# Fitting a minibinder to a cyclic nucleotide-binding domain protein

A phenylalanine on one of the target's helices, surrounded by leucines, isoleucines and other aromatic rings, sat at the heart of this binding site. The target was a cyclic nucleotide-binding domain-containing protein from Spirochaetaceae, and the binder was a helical miniprotein of 90 residues. The structures and effects on binding described here were computed, so they are plausible estimates rather than measurements.

Target sequence: MNCLPIDNNAIFQELRKVDMFQYFTDQELSSFIEMCEQREYETGERILHQGNLEKELYILIEGAVTIRKRTSDGSDIAVSTLEKGDVFGEASIFLDVPRTAGAVAIQPARLLFTTRERLFSYCNDKPYGGLKIFSHIIFSLLNKLASASNDLVYNRESMVTDQDMERLKEMFPSLDQVIGSEESLI

Starting binder: MSKVAEKPKELPEFVKEFTAFLFKSEKVKKVFKRKDQKEITKGLQELIVKVLMLEHFVRSGDPEGVEEAFKEIKEFMIKLSESIKERLKR

Co-folded model of the target and the binder:
């Protein structure tokens, strides 16, 4: 792993292209970058170790990462693959538990990371930025859950069913339900 | 009558639409004062915990836990929707 000094202007332009940050104001994004560090990993390098106590949040900005869990016989299996803009490490931050899974780079990967303390301080100082970050973390979690439901190889009884997917859809109201019919102009 | 479901890979589209609504609507920006932003962000933190528990129950094969987690998430989203509608009336 290599820790790199952040070139704020280059990172700013790059992050603007990531879905998570497209709605950030310039000030929200600049402040977010200031609380982050950048790390690079080579293919096969382990980013997170299951069971470790560190509370850091990672955002994948380039490359690809697999989330891995140990089986009862001590081997690792891949349980999901992450793409650009995906968040990981969130379980340790929000549940205050050791790392529930490991993470391995499967391509050369570049990541932003921040600590639990810095993240919550940012959210307190920039609540609208915090709202955007937490909404995206929810998006990333639901995306990982949907990917698990499509994995026919693992265990069909533990997969998210089609009915579970319809329940998830009901949890996120449509635009008409939130705004009301008067503003949709029919 | 088969309600042939939408493709599972389109589930995240609801989240993108919800996020775009929250952050691009000028009406929502006008009603989201600093106090409201903090309250909603705190609520989203609680939602993250509920979704993490859902993932845990799904992966551990606990259907009672899955059902409770869905119920809690649904109740939160209904409250959030009502809160946004109420603030938009102003």
């Amino acid at each position: 792993m290599n820790c790199l000094p952040i070139d704020n202007n280059a990172i700013f332009q790059e992050l603007r292209k990531v879905d998570m940050f497209q709605y950030f104001t310039d000030q929200e994004l600049s402040s977010f970058i200031e609380m982050c560090e950048q790390r690079e990993y080579e293919t096969g390098e382990r980013i997170l170790h299951q069971g470790n106590l560190e509370k850091e949040l990672y955002i994948l900005i380039e490359g690809a990462v697999t989330i891995r869990k140990r089986t009862s016989d001590g081997s690792d299996i891949a349980v999901s693959t992450l793409e650009k803009g995906d968040v990981f490490g969130e379980a340790s931050i929000f549940l205050d538990v050791p790392r529930t899974a490991g993470a391995v780079a499967i391509q050369p990967a570049r990541l932003l990371f921040t600590t639990r303390e810095r993240l919550f301080s940012y959210c307190n100082d920039k609540p609208y930025g915090g709202l955007k970050i937490f909404s995206h973390i929810i998006f990333s979690l639901l995306n990982k859950l949907a990917s698990a439901s499509n994995d026919l190889v693992y265990n069909r009884e533990s997969m998210v069913t089609d009915q579970d997917m319809e329940r998830l859809k009901e949890m996120f109201p449509s635009l008409d339900q939130v705004i009301g019919s008067e503003e949709s102009l029919i | 009558m088969s309600k042939v479901a939408e493709k599972p890979k389109e589930l995240p589209e609801f989240v993108k639409e919800f996020t775009a609504f929250l952050f691009k609507s000028e009406k929502v920006k006008k009603v989201f004062k600093r106090k409201d932003q903090k309250e909603i962000t705190k609520g989203l933190q609680e939602l993250i915990v509920k979704v993490l528990m859902l993932e845990h129950f799904v992966r551990s094969g606990d259907p009672e836990g899955v059902e409770e987690a869905f119920k809690e998430i649904k109740e939160f989203m209904i409250k959030l929707s009502e809160s946004i509608k109420e603030r938009l009336k102003r």

The binder's third helix laid Leu44, Ile48 and Leu52 along a hydrophobic surface that included target Phe134, Phe94, Ile138 and Leu141. Its first helix reached target Tyr23 and Phe139. Each step changed the binder and was compared with the best design so far, called the reference.

## Step 1: Phe14Leu and Val58Ile

The Phe14Leu, Val58Ile variant was predicted to bind about as well as the reference. The smaller Leu14 only grazed target Lys169 and Phe172, where the ring had rested. Ile58 kept target Val160 and exchanged Leu145 for Asp164, while binder Glu55 took up the Leu145 contact. Both positions seemed to tolerate modest hydrophobic swaps, but neither change was kept.

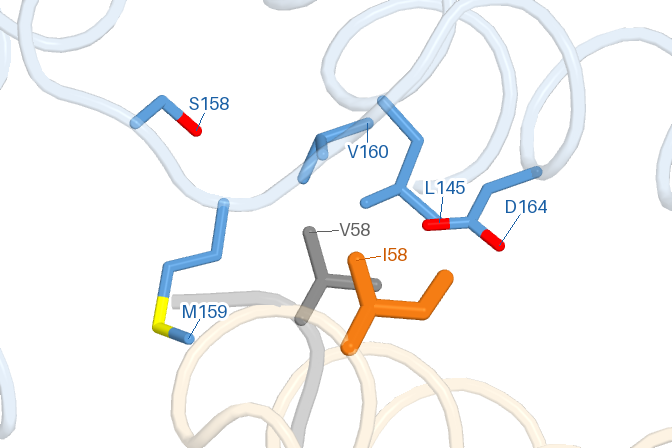
Val58Ile, with the old side chain gray, the new one orange, and target residues including Leu145, Val160 and Asp164 blue. These views use one predicted model apiece and draw its polar contacts as dashes; a bond that most other predictions lack is treated as absent in the text.

## Step 2: Leu52Glu and Arg59Lys

The model suggested that Leu52Glu with Arg59Lys left affinity far lower than before. Leu52 had nestled among target Ala91, Leu95 and Leu141, whereas Arg59 made only glancing contact. The variant could not be placed reliably. Burying a carboxylate in that oily patch was a likelier cause than swapping one positive side chain for another.

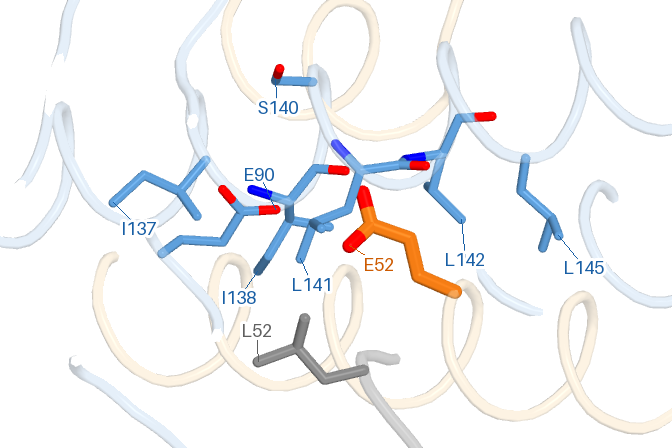
Leu52Glu beside target Ile137, Ile138 and Leu141.

## Step 3: Lys29Glu and Glu67Gln

Lys29Glu with Glu67Gln brought essentially no change in predicted affinity. The binder shifted, Glu29 leaned more fully on target Tyr128, and position 67 traded a salt bridge with target Arg167 for a hydrogen bond to target Asn155. The salt bridge therefore looked replaceable. The starting design remained the reference.

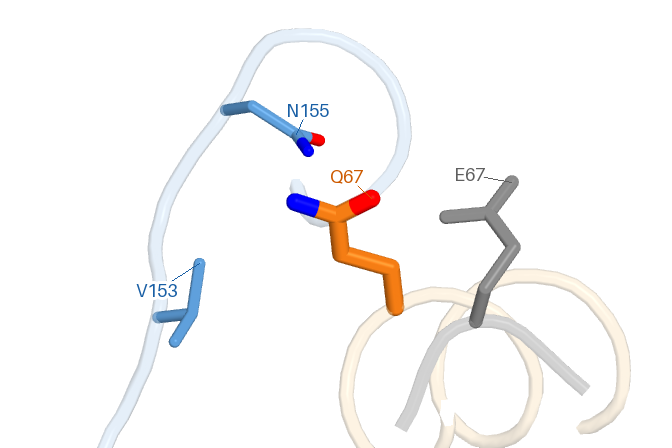
Glu67Gln with target Val153 and Asn155.

## Step 4: Phe14Trp and Arg34Asn

As far as modelled binding went, Phe14Trp with Arg34Asn was severely detrimental. Phe14 had rested on target Lys169 and Phe172, while Arg34 had lain across target Pro127 and hydrogen-bonded to the backbone of Asn124 and Asp125. No dependable complex emerged. Asparagine may have been too short to make those bonds, or tryptophan too bulky for its space.

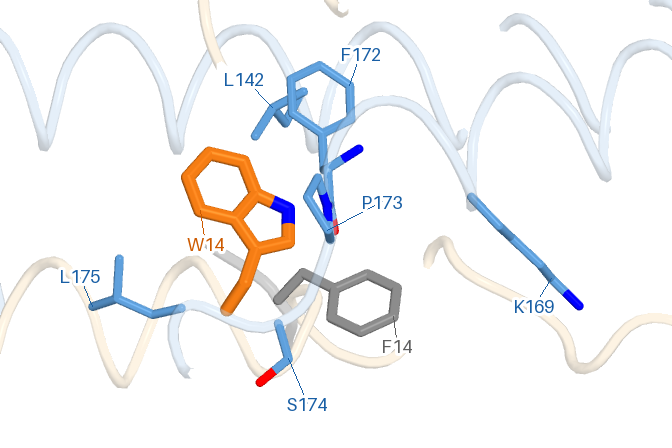
Phe14Trp among target Leu142, Lys169 and Phe172.

## Step 5: Phe18Glu and Glu67Lys

Our calculations indicated that Phe18Glu with Glu67Lys strongly disfavored complex formation, and they gave no trustworthy arrangement. Lys67 reversed the charge that had paired with target Arg167, although step 3 had tolerated losing that pair. Phe18 had no consistent target contact, so any harm there may have come through the binder's own fold.

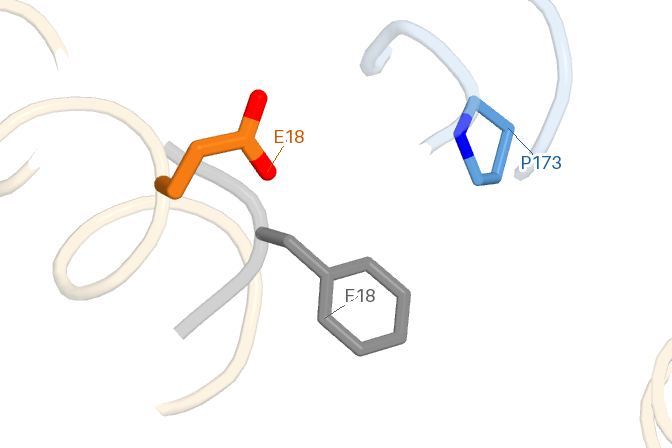
Phe18Glu shown with target Pro173.

## Step 6: Thr41Phe and Val49Tyr

For the Thr41Phe, Val49Tyr variant, the interface was predicted to be far weaker. Thr41 had hydrogen-bonded to the backbone of target Pro127 and fitted against Gly130, Leu131 and Phe134. Val49 had met target Phe94 and Leu95. The binder now found no convincing seat, perhaps because one or both rings crowded the third helix off the surface.

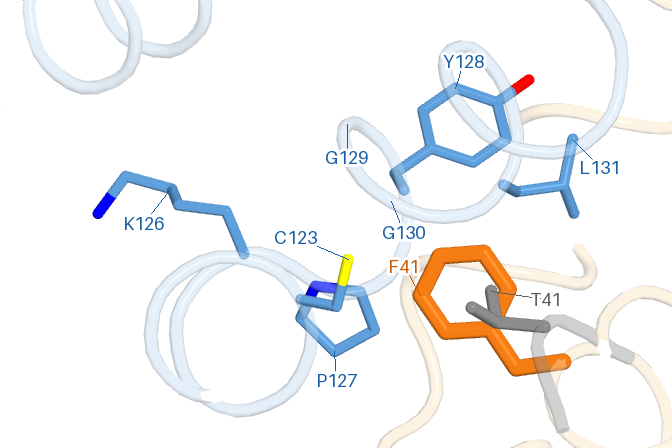
Thr41Phe near target Cys123, Pro127, Gly130 and Leu131.

## Step 7: Leu11Phe and Lys74Tyr

The model put affinity much lower after Leu11Phe and Lys74Tyr. Leu11 had sat against target Met165, Leu168 and Lys169, and Lys74 had only brushed target Met171. A rigid ring may have fitted poorly at position 11, but the new complex was too uncertain for its contacts to explain the loss.

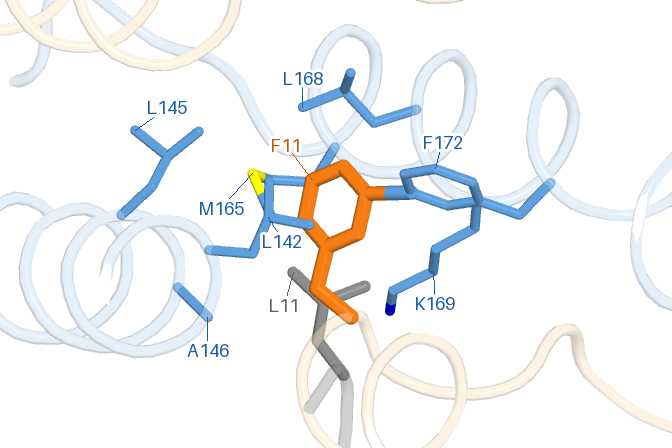
Leu11Phe with target Leu142, Met165, Leu168 and Lys169.

## Step 8: Phe23Trp and Ile73Leu

Phe23Trp with Ile73Leu gave a loss in computed affinity. The binder moved, and Trp23 kept target Tyr23 and Lys132 and made a backbone hydrogen bond to target Tyr128, but gave up packing against Tyr128, Leu131 and Ser135. Position 73 lost its hold on target Met171. The larger ring apparently sat less snugly, though either change could have been responsible.

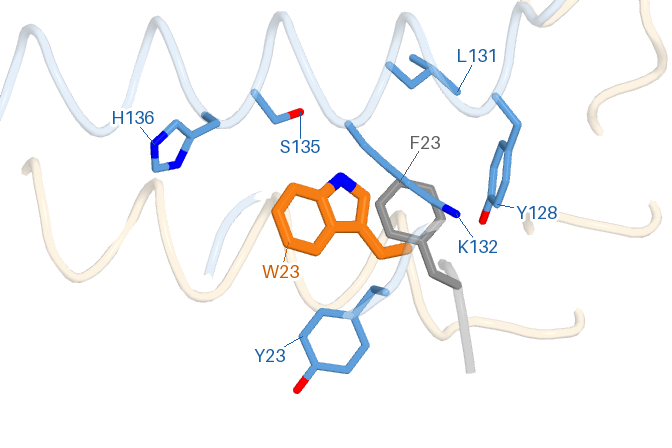
Phe23Trp amid target Tyr23, Tyr128, Leu131 and Lys132.

## Step 9: Ile48Trp and Leu52Lys

For predicted binding, Ile48Trp with Leu52Lys was highly damaging. Ile48 had occupied the middle of the site, touching target Phe94, Phe134, Ile137 and Ile138, with binder Leu52 one turn away. The model could not settle on a complex. Extra bulk and a buried charge were both plausible causes, and charges of either sign at position 52 had now accompanied large losses.

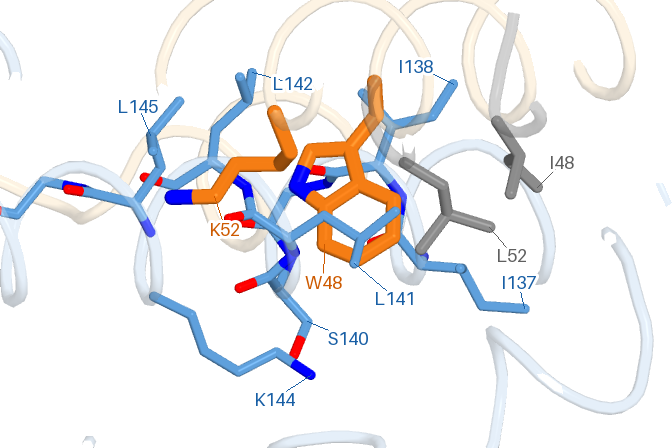
Ile48Trp and Leu52Lys facing target Ile137, Ile138 and Leu141.

## Step 10: Ala5Lys, Gln45Tyr and Val58Leu

The calculations indicated that Ala5Lys, Gln45Tyr and Val58Leu together favored complex formation. Tyr45 retained the glutamine's contacts with target Phe94, Phe120 and Phe134 and added a hydrogen bond to the Phe94 backbone. A ring with a polar tip is a natural match for such an aromatic pocket.

Lys5 made no lasting contact, and Leu58 exchanged target Leu145 for Asp164, just as Ile58 had in the neutral first step. That pointed to the tyrosine without isolating it. All three changes entered the reference.

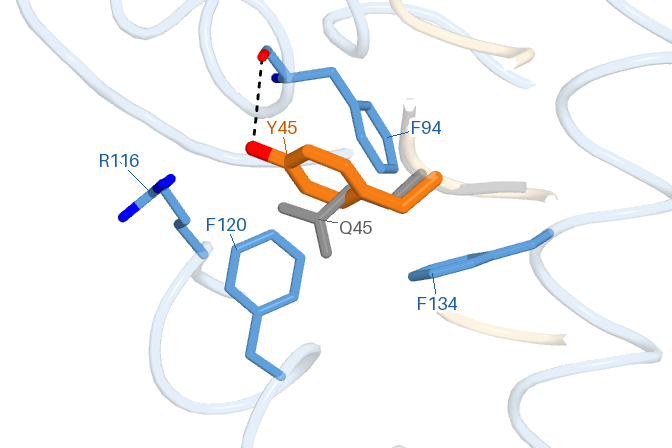
Gln45Tyr with target Phe94, Arg116, Phe120 and Phe134.

## Step 11: Glu13Ile, Ala20Gly and Val28Pro

The Glu13Ile, Ala20Gly, Val28Pro variant was predicted to bind worse. Position 13 lost a faint contact with target Phe139, position 20 no longer met target Tyr23, and position 28 stayed out of the interface. Glycine and proline both tend to destabilize helices, which might explain why the binder shifted and its distant Tyr45 lost its hydrogen bond.

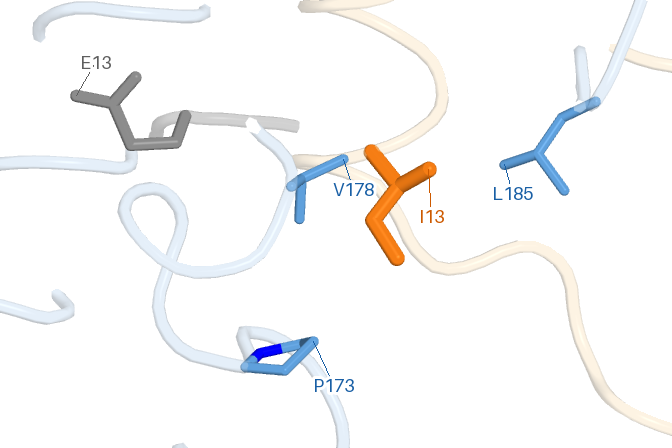
Glu13Ile shown with target Pro173, Val178 and Leu185.

## Step 12: Pro8Ile and Pro12Ala

The model suggested that Pro8Ile with Pro12Ala left affinity far higher than before. Pro8 had held no stable contact, but in the repositioned binder Ile8 lay against target Leu142, Leu145 and Ala146. Position 12 moved from target Phe139 to Leu142, and binder Phe70 let go of target Asp164 and Arg167.

Removing two prolines probably allowed a more regular first helix, while the isoleucine covered more hydrophobic surface. Both changes were carried forward.

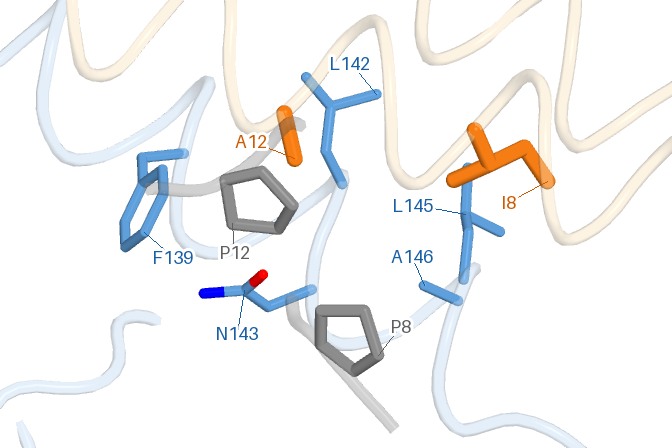
Pro8Ile and Pro12Ala along target Phe139, Leu142, Leu145 and Ala146.

## Step 13: Lys24Trp, Tyr45Glu and Glu55Phe

Lys24Trp, Tyr45Glu and Glu55Phe produced a large loss in predicted affinity. Glu45 stayed among the three target phenylalanines but lacked the bond to the Phe94 backbone, and Trp24 touched target Tyr23 without the lysine's hydrogen bond. Phe55 kept target Leu145 and added Lys144 as the binder shifted. A charge in the aromatic pocket seemed the likeliest cost.

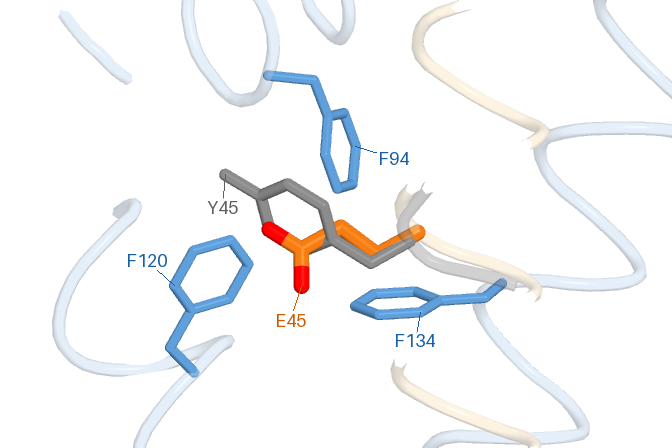
Tyr45Glu among target Phe94, Phe120 and Phe134.

## Step 14: Phe23Lys and Val49Thr

In terms of modelled binding, Phe23Lys with Val49Thr was detrimental. Lys23 still reached target Tyr23 and Lys132 but lost Leu131 and Ser135, as tryptophan had. Thr49 touched target Phe94 as well as Leu95, bringing a hydroxyl to a nonpolar patch. Both changes plausibly weakened the hydrophobic fit.

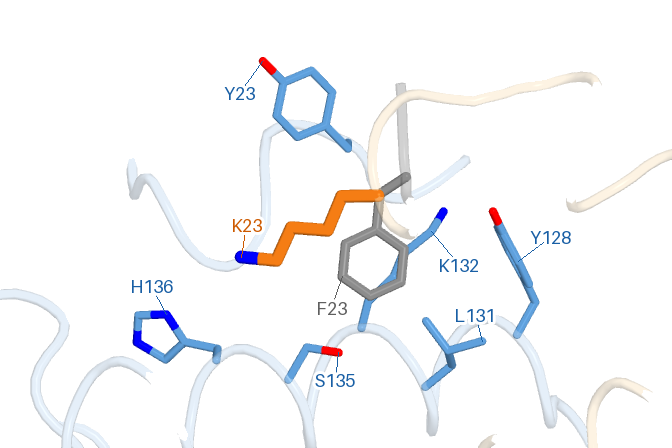
Phe23Lys with target Tyr23, Leu131, Lys132 and Ser135.

## Step 15: Leu11Gly, Tyr45Phe and Leu58Met

By our calculations, Leu11Gly, Tyr45Phe and Leu58Met strongly disfavored the complex. Gly11 scarcely reached target Leu142, which the leucine had covered. Phe45 preserved the aromatic contacts but had no hydroxyl for the target Phe94 backbone, and position 58 moved from target Leu152 to Leu145. Binder Thr41 also lost its hydrogen bond. With so much disturbed, the loss could not be assigned to the hydroxyl alone.

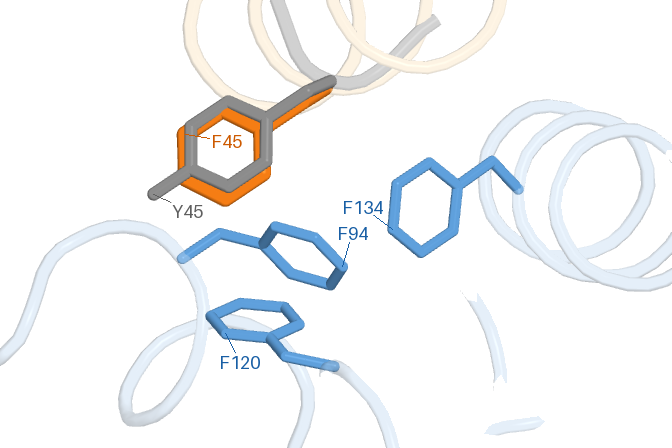
Tyr45Phe beside target Phe94, Phe120 and Phe134.

## Step 16: Leu11Val and Arg34Ser

For the Leu11Val, Arg34Ser variant, predicted binding was weaker. Val11 kept target Leu142 and added Met165. Ser34, however, only skimmed target Pro127 and made neither of the arginine's bonds to the backbone of target Asn124 and Asp125. Together with step 4, this suggested that the arginine's reach mattered, though it was never changed alone.

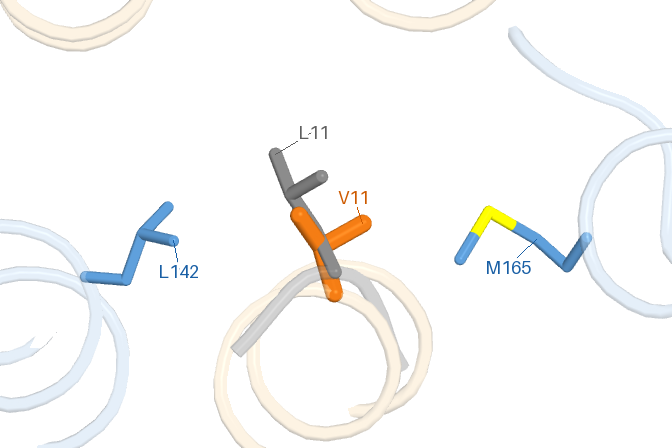
Leu11Val with target Leu142 and Met165.

## Step 17: Lys24Glu and Thr41Leu

The model placed affinity higher after Lys24Glu and Thr41Leu. Glu24 touched and hydrogen-bonded to target Tyr23, as lysine had. Leu41 gave up the threonine's bond to the target Pro127 backbone, but added packing on Pro127 and Cys123 while keeping Gly130, Leu131 and Phe134.

Better filling of this hydrophobic corner may have outweighed the lost bond, with leucine perhaps fitting where the bulkier ring of step 6 could not. Both changes were kept.

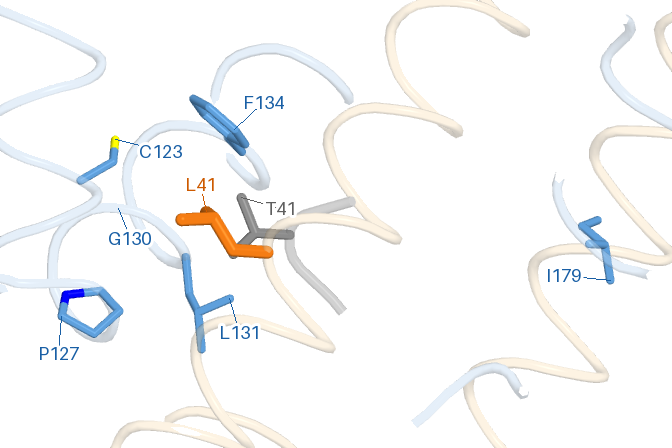
Thr41Leu among target Cys123, Pro127, Leu131 and Phe134.

## The resulting design

The best design came from step 17 and carried Ala5Lys, Pro8Ile, Pro12Ala, Lys24Glu, Thr41Leu, Gln45Tyr and Val58Leu. It was predicted to bind far better than the start, through a confidently modelled interface.

Final binder: MSKVKEKIKELAEFVKEFTAFLFESEKVKKVFKRKDQKEILKGLYELIVKVLMLEHFLRSGDPEGVEEAFKEIKEFMIKLSESIKERLKR

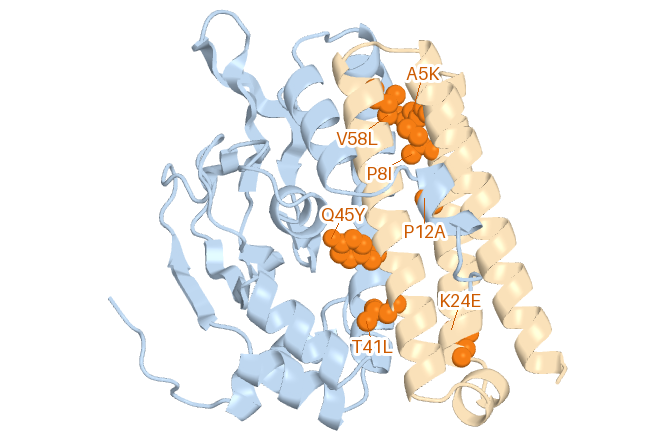
The whole final complex, with the target pale blue, the binder pale orange, and side chains that differ from the start as orange spheres.

## What this target wanted from a binder

The predictions favored an aliphatic stripe on the binder's third helix, formed by Leu41, Leu44, Ile48, Val49 and Leu52, over the surface around target Phe134. Within it, they favored tyrosine at position 45, whose ring met the target's phenylalanines while its hydroxyl reached the Phe94 backbone.

On the binder's first helix, the preferred combination was isoleucine at 8, leucine at 11 and alanine at 12, all against target Leu142, with phenylalanine at 23 reaching target Leu131. At the rim, binder Arg34 supplied a long hydrogen-bond donor for the target backbone, while binder positions 29, 58 and 67 appeared more forgiving.

The predictions argued against charges at binder positions 18, 23, 45 and 52, large rings at 11, 41, 48 and 49, tryptophan at 14 or 23, short side chains at 34, and glycine or proline within helices. Every step combined changes, so these preferences remained inferences about individual positions.